# Reading a nanobody interface on a Bacteroidales acetyltransferase

The starting design is a 112-residue nanobody (VHH) modelled against a GNAT family N-acetyltransferase from Bacteroidales, with its CDR2 loop lying along a target helix. All structures here are predictions, and every effect on binding is computed from them, not measured.

Target sequence: MTERSKIIRFSACDIERLLFRMSSQFTPPLSQQVDIQGYASKLSEHAEFLIMDAEQVDSLVAFYTNHKEHKAYIPLVWVDGAKRRRGIGVRMLTELHRHIKSEGIETVGLEVHKNNSSAYSLYSRLGYRVVEDRNNKWLMCFDL

Starting design: EVQLVESGGGLVQAGGSLRLSCVASGIDIDDLVMAWYRQPPGNERDWVATIYEDFIQYADSVKGRFTVSRDNAKNTLYLQMNSLEPEDTATYYCWDADDDIWGQGTLVTVSS

Predicted complex (target, then binder):
Amino acid sequence: MTERSKIIRFSACDIERLLFRMSSQFTPPLSQQVDIQGYASKLSEHAEFLIMDAEQVDSLVAFYTNHKEHKAYIPLVWVDGAKRRRGIGVRMLTELHRHIKSEGIETVGLEVHKNNSSAYSLYSRLGYRVVEDRNNKWLMCFDL
Amino acid sequence: EVQLVESGGGLVQAGGSLRLSCVASGIDIDDLVMAWYRQPPGNERDWVATIYEDFIQYADSVKGRFTVSRDNAKNTLYLQMNSLEPEDTATYYCWDADDDIWGQGTLVTVSS
């Protein structure tokens, strides 16, 4: 029996701790891309999180939904390098897609840095397509 | 050892139909994320469809023509392909996304 993911919200404090923990695992590091405290506050207001293990959060997808426009956006996908294994990113995103589709969402978008070929490969394998060249990033979308 | 074996490919006239099978061994497929891909001659692999439990997604190019199904008792994933066109010519692969395991592929040739 495969354990199910959970959809939760986090406090700004909890998000800040997670972001500091994951920062150096991003390309470029999150601390070079955003003000972490401000970003944690922003995520805490509206983002939901899909997680695989509530007791030890070592992977997550943060997402926003716009029910009026039937669109979702993924600002953050993280799998802790120490816990990285094949399939966990695919599993998380597929479970997210099922969830948001059940809520009437029709498209989901994300940005990926052009230097992050492993993340790009993950999204491409799941049927995401590049819809915009944003200088150092791709905007990718998937129709649910 | 986990293995995926595709079968059912062949030569078919445009407008025709084929059903591909992907038999898994060494793992139960009933709660896996699985997918079909195709590789046209001289091109990269293209995503065709993904299945996870009763949740199925299709590439736009195959929606309404292709249907994915699964028989958990036979541990087999199916791809029913209808209204085939020459651009559907490709080697078709099944993929166990959870384990990152591919089958060997089965060739589908659609003649005009």

Numbering is sequential along each chain and follows no antibody scheme. Binder Val33 (CDR1), Tyr52, Glu53 and Phe55 (CDR2), and Ala97 and Asp98 (CDR3) meet the helical face running from target Val90 to Lys101. Binder Tyr37, Trp95 and Asp100 engage target Arg125, while binder Trp47 and Gln57 rest against target Phe142.

Each trial mutates the incumbent, the best design so far, which is initially the starting design.

## Trial 1: Asp31Gln + Tyr52Arg

Does Asp31Gln + Tyr52Arg raise predicted binding?

Result: It doesn't; it lowers it sharply. In the incumbent, CDR1's Asp31 makes a backbone hydrogen bond with target Arg91. Tyr52 hydrogen-bonds to target Arg91 and Glu95 and lies against Thr94 and Arg98. The variant has no reliable pose. Placing an arginine between two target arginines may cause repulsion, but the mutations cannot be separated.

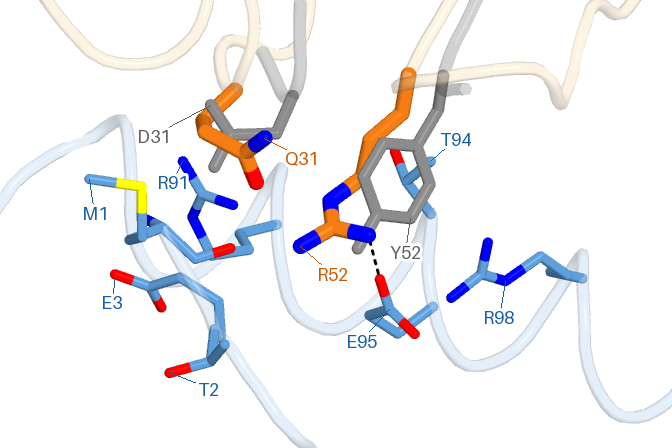
Tyr52Arg + Asp31Gln near target Arg91, Glu95 and Arg98, with old side chains gray, new ones orange and target residues blue. The close-ups each come from a single predicted structure, whose polar contacts are dashed; the text counts only contacts that most of the models share.

## Trial 2: Asp31Tyr + Glu53Asn

If the Asp31Tyr + Glu53Asn variant were made, would it lose grip on the target?

Result: Yes, its predicted grip would loosen greatly. Both mutations remove negative charge near a basic helix, and Asn53 cannot reproduce Glu53's salt bridge to target Arg98. With no dependable pose, the cause stays uncertain.

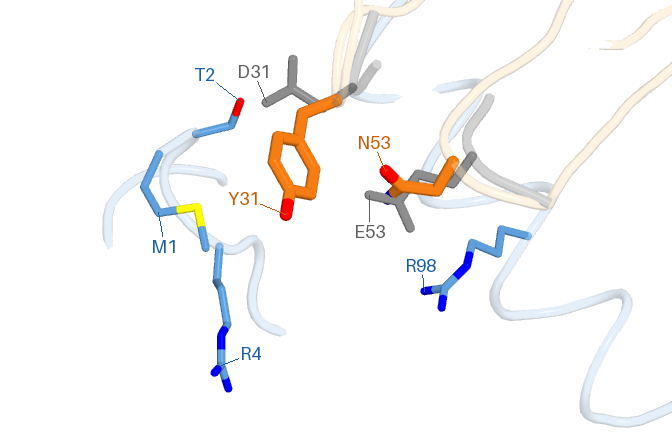
Asp31Tyr + Glu53Asn with target Thr2, Arg4 and Arg98.

## Trial 3: Tyr52Ser + Glu53Asp

How does Tyr52Ser + Glu53Asp affect the thermodynamic favourability of binding?

Result: It is predicted to be about the same, so the incumbent stays. Ser52 trades the ring's broad contact for a backbone hydrogen bond with target Arg98, and binder Val33 leaves target Thr94. However, Asp53 keeps the Arg98 salt bridge and touches target Met1, while binder Gln57 gains a hydrogen bond to target His97. Gains and losses plausibly cancel.

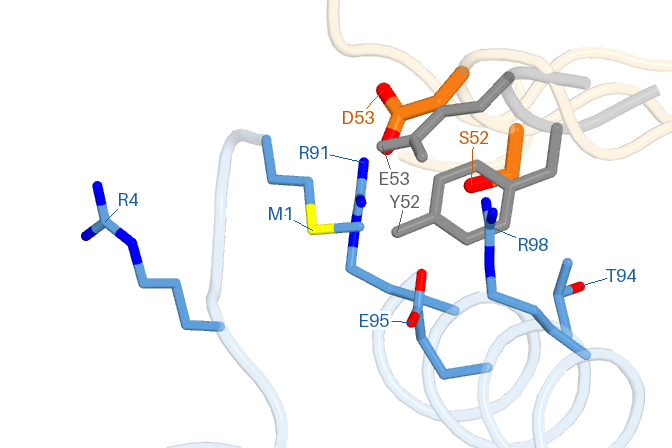
Tyr52Ser + Glu53Asp with target Met1, Arg91, Glu95 and Arg98.

## Trial 4: Leu32Gly + Asp98Tyr

How is binding affected by Leu32Gly + Asp98Tyr?

Result: Very negatively, in the prediction. Leu32 only grazes target Arg91, whereas Asp98 forms a salt bridge with it. No trustworthy pose emerges for the variant. Glycine may loosen CDR1, but its effect is entangled with the change in CDR3.

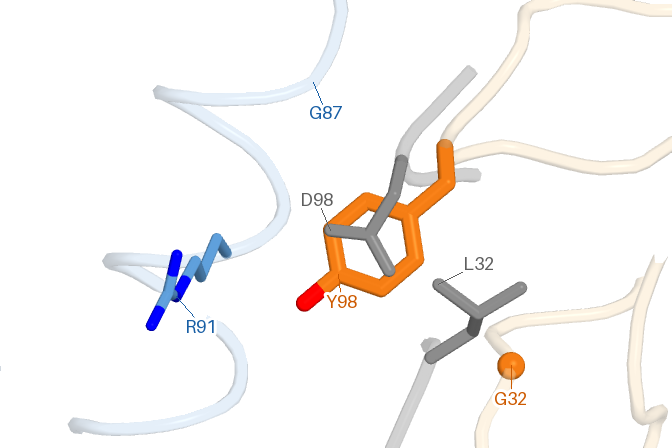
Asp98Tyr + Leu32Gly with target Gly87 and Arg91.

## Trial 5: Asp31Asn + Phe55Leu

Does Asp31Asn + Phe55Leu make this nanobody a better binder?

Result: No, a worse one, as modelled. Asn31 preserves the backbone hydrogen bond with target Arg91. Phe55 sits against target Thr94, His97, Arg98 and Lys101, which Leu55 merely brushes. This suggests that the patch suits a broad ring, though the lost charge at 31 could contribute.

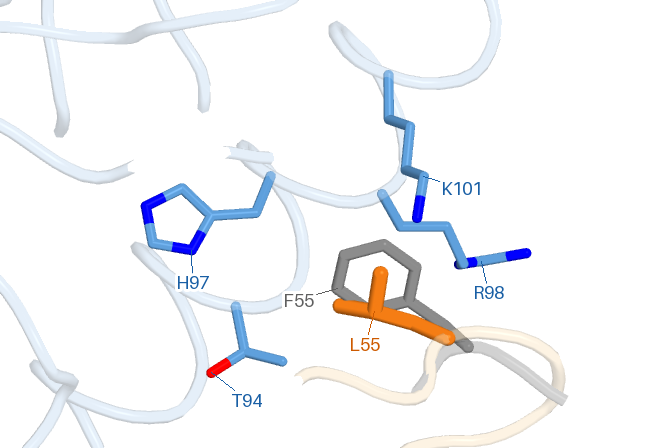
Phe55Leu with target Thr94, His97, Arg98 and Lys101.

## Trial 6: Val33Tyr + Asp100Glu

Say whether Val33Tyr + Asp100Glu raises predicted binding.

Result: It doesn't; binding falls steeply. Val33 nestles against target Val90 and Thr94, and CDR3's Asp100 touches target Arg86 and forms a salt bridge with Arg125. The variant cannot be placed with confidence. A tyrosine may be too bulky for the valine's space.

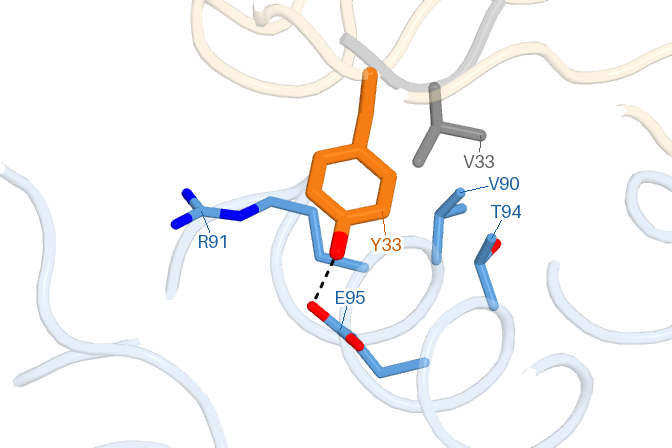
Val33Tyr with target Val90, Arg91, Thr94 and Glu95.

## Trial 7: Asp31Ala + Asp98Pro

Would an Asp31Ala + Asp98Pro variant lose its hold on the target?

Result: Yes, its hold is expected to weaken greatly. Both aspartates contact target Arg91 in the incumbent, and the variant finds no credible pose. Proline restricts the backbone and might distort CDR3, although the alanine cannot be cleared.

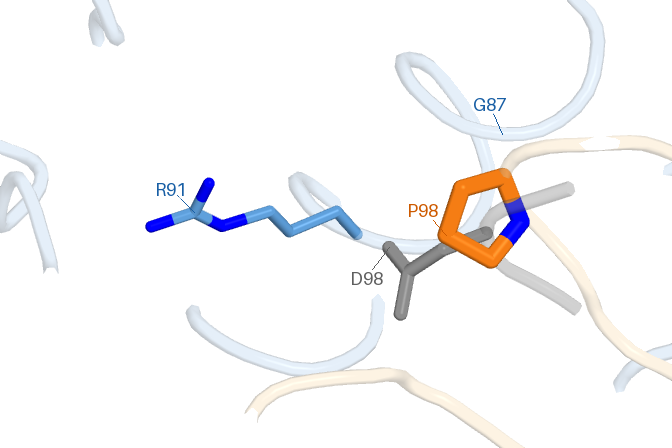
Asp98Pro with target Gly87 and Arg91.

## Trial 8: Phe55Tyr + Gln57Arg

What does Phe55Tyr + Gln57Arg do to the favourability of binding?

Result: The computed favourability goes far down. Tyr55 adds a hydroxyl to the ring that meets the target helix, and Arg57 puts positive charge where Gln57 rests on target Phe142. Repulsion from nearby target Lys101 is conceivable, but there is no reliable pose to check.

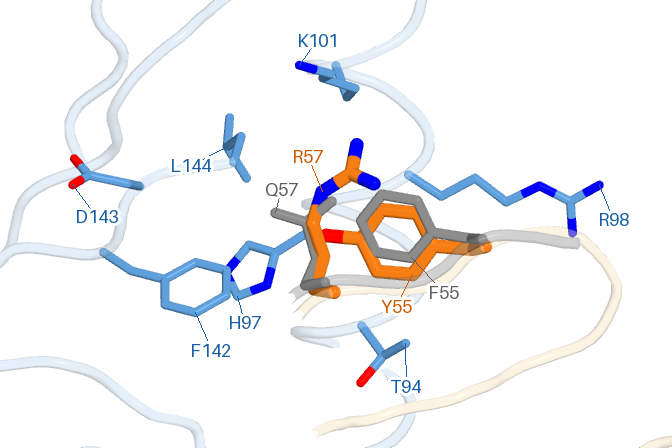
Phe55Tyr + Gln57Arg with target His97, Lys101, Phe142 and Leu144.

## Trial 9: Tyr52Ser + Glu53Gln

How does binding respond to Tyr52Ser + Glu53Gln?

Result: Negatively, by prediction. As in trial 3, Ser52 makes a backbone hydrogen bond with target Arg98, binder Gln57 reaches target His97, and binder Val33 leaves target Thr94. Gln53, however, only skims Arg98. The two variants differ solely at 53, so alongside Ser52, aspartate outperforms glutamine, probably through its salt bridge.

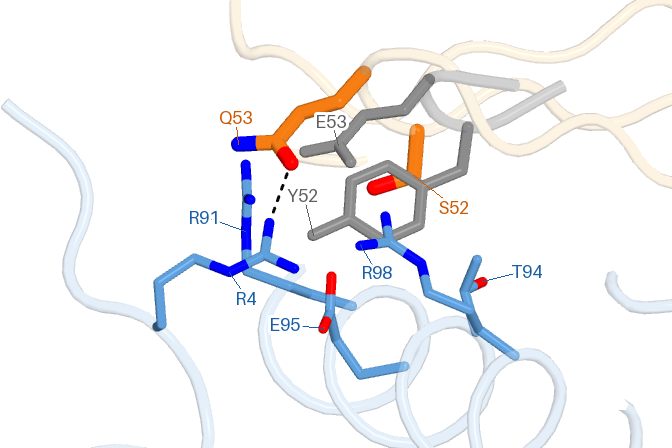
Tyr52Ser + Glu53Gln with target Arg91, Thr94, Glu95 and Arg98.

## Trial 10: Tyr52Asp + Asp99Glu

Does Tyr52Asp + Asp99Glu make for a better binder?

Result: No, a worse one is predicted. Asp52 touches target Thr94 and gains a salt bridge and backbone hydrogen bond with Arg98, but sits near the like-charged Glu95. In CDR3, position 99 shifts its faint contact from target Arg86 to Arg85. Binder Gln57 and Asp98 gain hydrogen bonds, while Val33 loses target Thr94. The new bonds apparently fail to offset repulsion and lost packing.

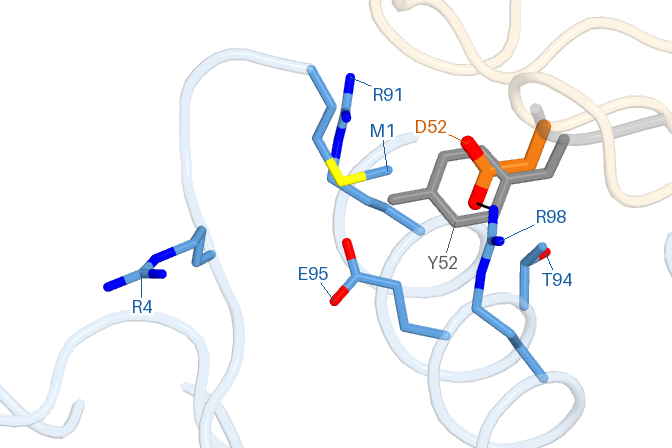
Tyr52Asp with target Arg91, Thr94, Glu95 and Arg98.

## Trial 11: Gln57Leu + Ala97Thr

Does Gln57Leu + Ala97Thr strengthen modelled binding?

Result: It doesn't; it weakens it severely. In the incumbent, Gln57 meets target Phe142 and Ala97 meets target Val90. The variant yields no convincing pose. Threonine's branched side chain might crowd Val90, but this pair alone cannot assign blame.

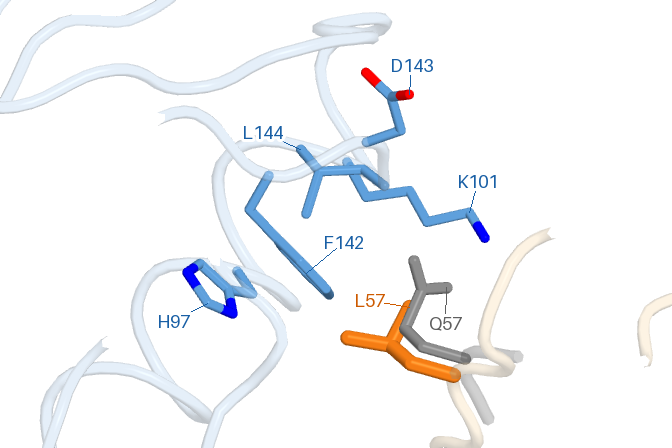
Gln57Leu with target Lys101, Phe142 and Leu144.

## Trial 12: Glu53Gly + Asp99Gly

If the Glu53Gly + Asp99Gly variant were made, would its grip loosen?

Result: No, its predicted grip stays about the same, and the incumbent remains. Neither glycine keeps a lasting contact, so the salt bridge to target Arg98 and the light touch on target Arg86 both vanish. That bridge seems dispensable here, perhaps because exposed charges interact nearly as well with water.

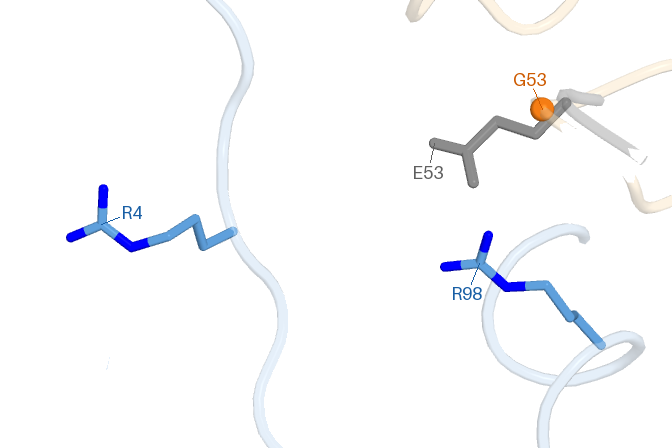
Glu53Gly with target Arg4 and Arg98.

## Trial 13: Leu32Phe + Tyr52Asn

How is the favourability of binding affected by Leu32Phe + Tyr52Asn?

Result: It goes down in the model. Phe32, like leucine, hardly reaches target Arg91. Asn52 hydrogen-bonds to target Thr94 and Glu95 but gives up the ring's packing, and binder Val33 again loses Thr94. That loss accompanies every smaller residue at 52, suggesting that the tyrosine helps seat its neighbour.

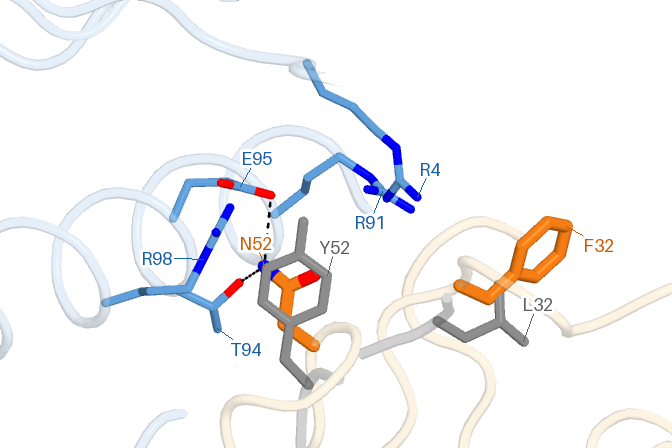
Tyr52Asn + Leu32Phe with target Arg91, Thr94, Glu95 and Arg98.

## Trial 14: Gln57Leu + Asp100Glu

How is binding affected by Gln57Leu + Asp100Glu?

Result: Positively, in the prediction, and this variant becomes the incumbent. Leu57 keeps target Phe142 and adds Lys101 and Leu144, a largely nonpolar setting that suits leucine. Glu100 gives up the aspartate's contact with target Arg86 and its Arg125 salt bridge, only grazing Gly87 and Arg125. The contacts point to leucine, though neither mutation is tested alone. Their success together also casts suspicion on their earlier partners, Ala97Thr and Val33Tyr.

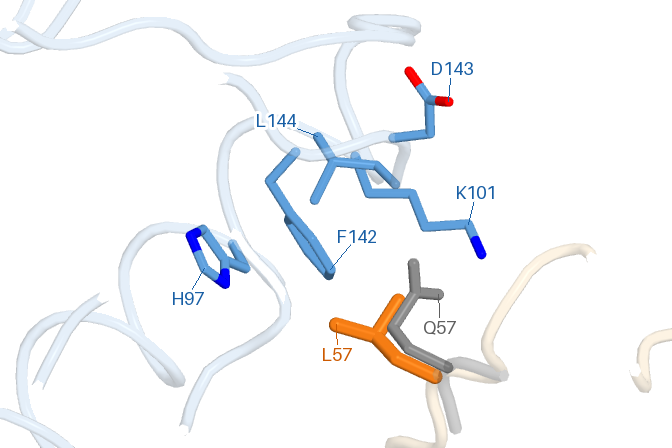
Gln57Leu with target His97, Lys101, Phe142 and Leu144.

## Trial 15: Ala97Ser + Asp98Tyr

Does Ala97Ser + Asp98Tyr make the incumbent a better binder?

Result: Yes, it is predicted to, and both mutations join Leu57 and Glu100 in the new incumbent. Ser97 stays against target Val90, and binder Val33 gains packing there. Tyr98 exchanges the salt bridge with target Arg91 for contact with Arg86, whose long, flat-ended side chain can suit an aromatic ring. Binder Asp31 loses its Arg91 hydrogen bond. Tyr98 also appears in trial 4, so that loss may reflect Leu32Gly or the different background.

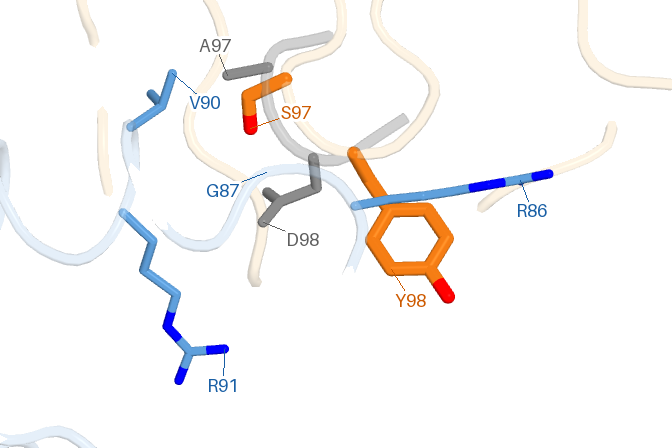
Asp98Tyr + Ala97Ser with target Arg86, Gly87, Val90 and Arg91.

## Trial 16: Asp31Leu + Glu53Gln

Say whether Asp31Leu + Glu53Gln raises predicted binding.

Result: It doesn't; it lowers it. Asp31 now has no persistent contact, and Leu31 only brushes target Thr2. Gln53 reduces the salt bridge with target Arg98 to a hydrogen bond, and framework Trp47 loses contact with target Leu126. Since Gly53 is tolerated in trial 12, the missing bridge is an incomplete explanation; a mostly exposed leucine may also be costly.

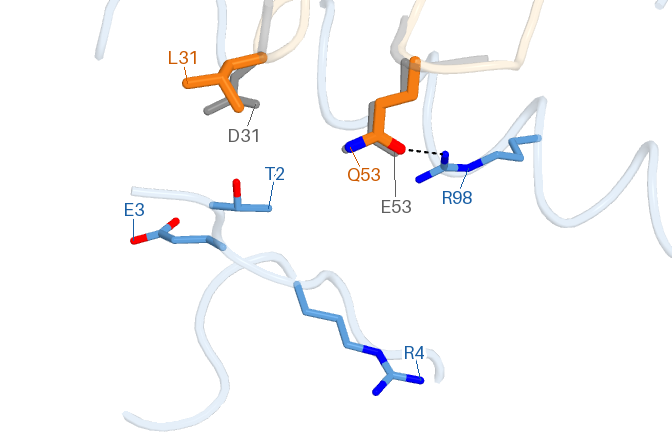
Glu53Gln + Asp31Leu with target Thr2, Arg4 and Arg98.

## Trial 17: Asp30Lys + Ile56Thr

Would an Asp30Lys + Ile56Thr variant lose grip on the target?

Result: No, its grip is expected to tighten, and it becomes the incumbent. Position 30 in CDR1 makes no lasting contact before or after. In CDR2, Thr56 just reaches target Lys101, which Ile56 does not. Framework Lys63 gains a hydrogen bond to the backbone of target Leu144. The mutated residues' own contacts do not explain the gain, which may be indirect.

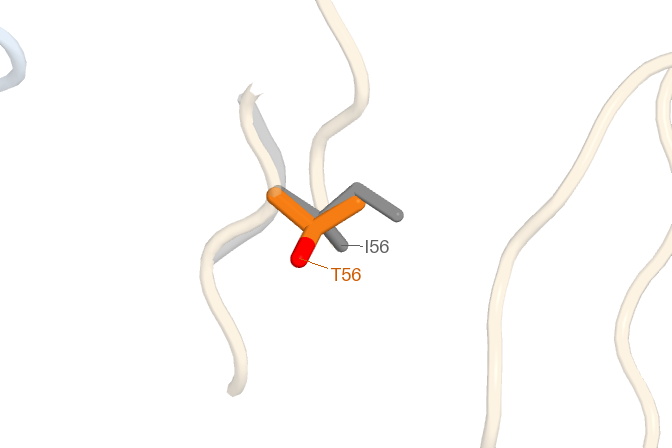
Ile56Thr, with no target residue near enough to be drawn.

## Trial 18: Val33Tyr + Tyr98Asp

How does Val33Tyr + Tyr98Asp affect the thermodynamic favourability of binding?

Result: It is predicted to drop sharply, and the incumbent stands. Val33 fits against target Val90, Arg91 and Thr94, while Tyr98 lies on target Arg86. The variant has no dependable pose. Asp98 is compatible with a defined pose in earlier designs, whereas both Tyr33 variants lack one, making crowding at 33 the likelier cause.

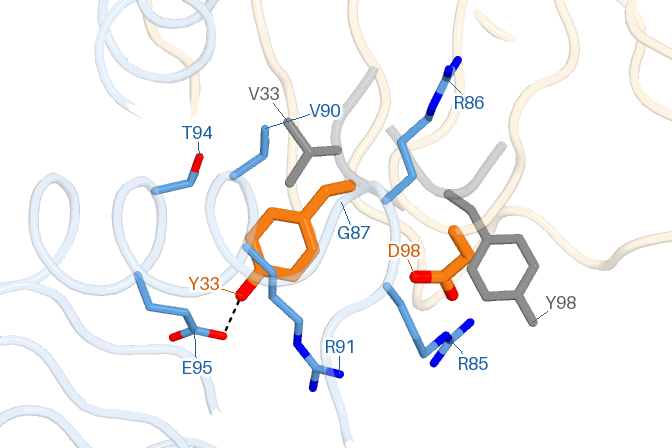
Val33Tyr + Tyr98Asp with target Arg86, Val90, Arg91 and Thr94.

## The best design

The best design comes from trial 17 and carries Asp30Lys + Ile56Thr + Gln57Leu + Ala97Ser + Asp98Tyr + Asp100Glu. Its interface is confidently modelled, and its predicted binding is far better than the starting design's.

Final sequence: EVQLVESGGGLVQAGGSLRLSCVASGIDIKDLVMAWYRQPPGNERDWVATIYEDFTLYADSVKGRFTVSRDNAKNTLYLQMNSLEPEDTATYYCWDSYDEIWGQGTLVTVSS

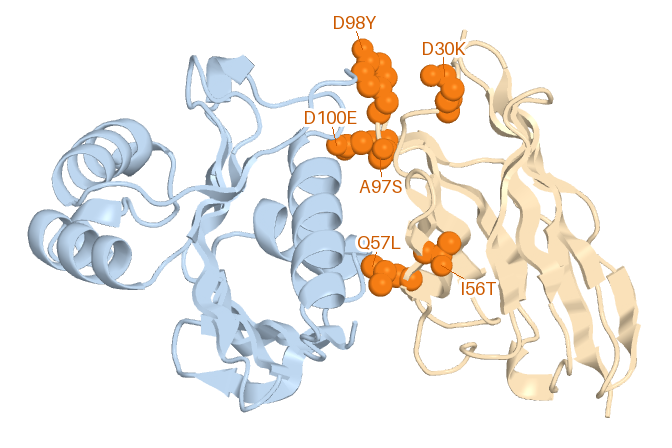
The final complex, with the target pale blue, the binder pale orange and side chains that differ from the start as orange spheres.

## What this target wants from a binder

The predictions favor close packing along the target's Val90 to Lys101 helical face: a compact valine at binder position 33, tyrosine at 52, phenylalanine at 55 and a small residue at 97. Flanking that face, they favor nonpolar Leu57 against target Phe142 and Leu144, and aromatic Tyr98 against target Arg86. Binder Tyr37 and Trp95 on target Arg125, and binder Trp47 on target Gly127 and Phe142, complete the footprint, though none is varied.

Salt bridges seem more negotiable. The best design pairs binder Glu53 with target Arg98 and binder Asp99 with target Arg86, yet two others disappear during improvements.

The predictions disfavor bulk at binder position 33, branching at 97, glycine at 32, proline at 98, arginine at 52 or 57, and a neutral amide at 53. Replacing Asp31 or Phe55 never accompanies a gain, and neither does shrinking Tyr52. Because all mutations come in pairs, these single-position preferences remain inferences.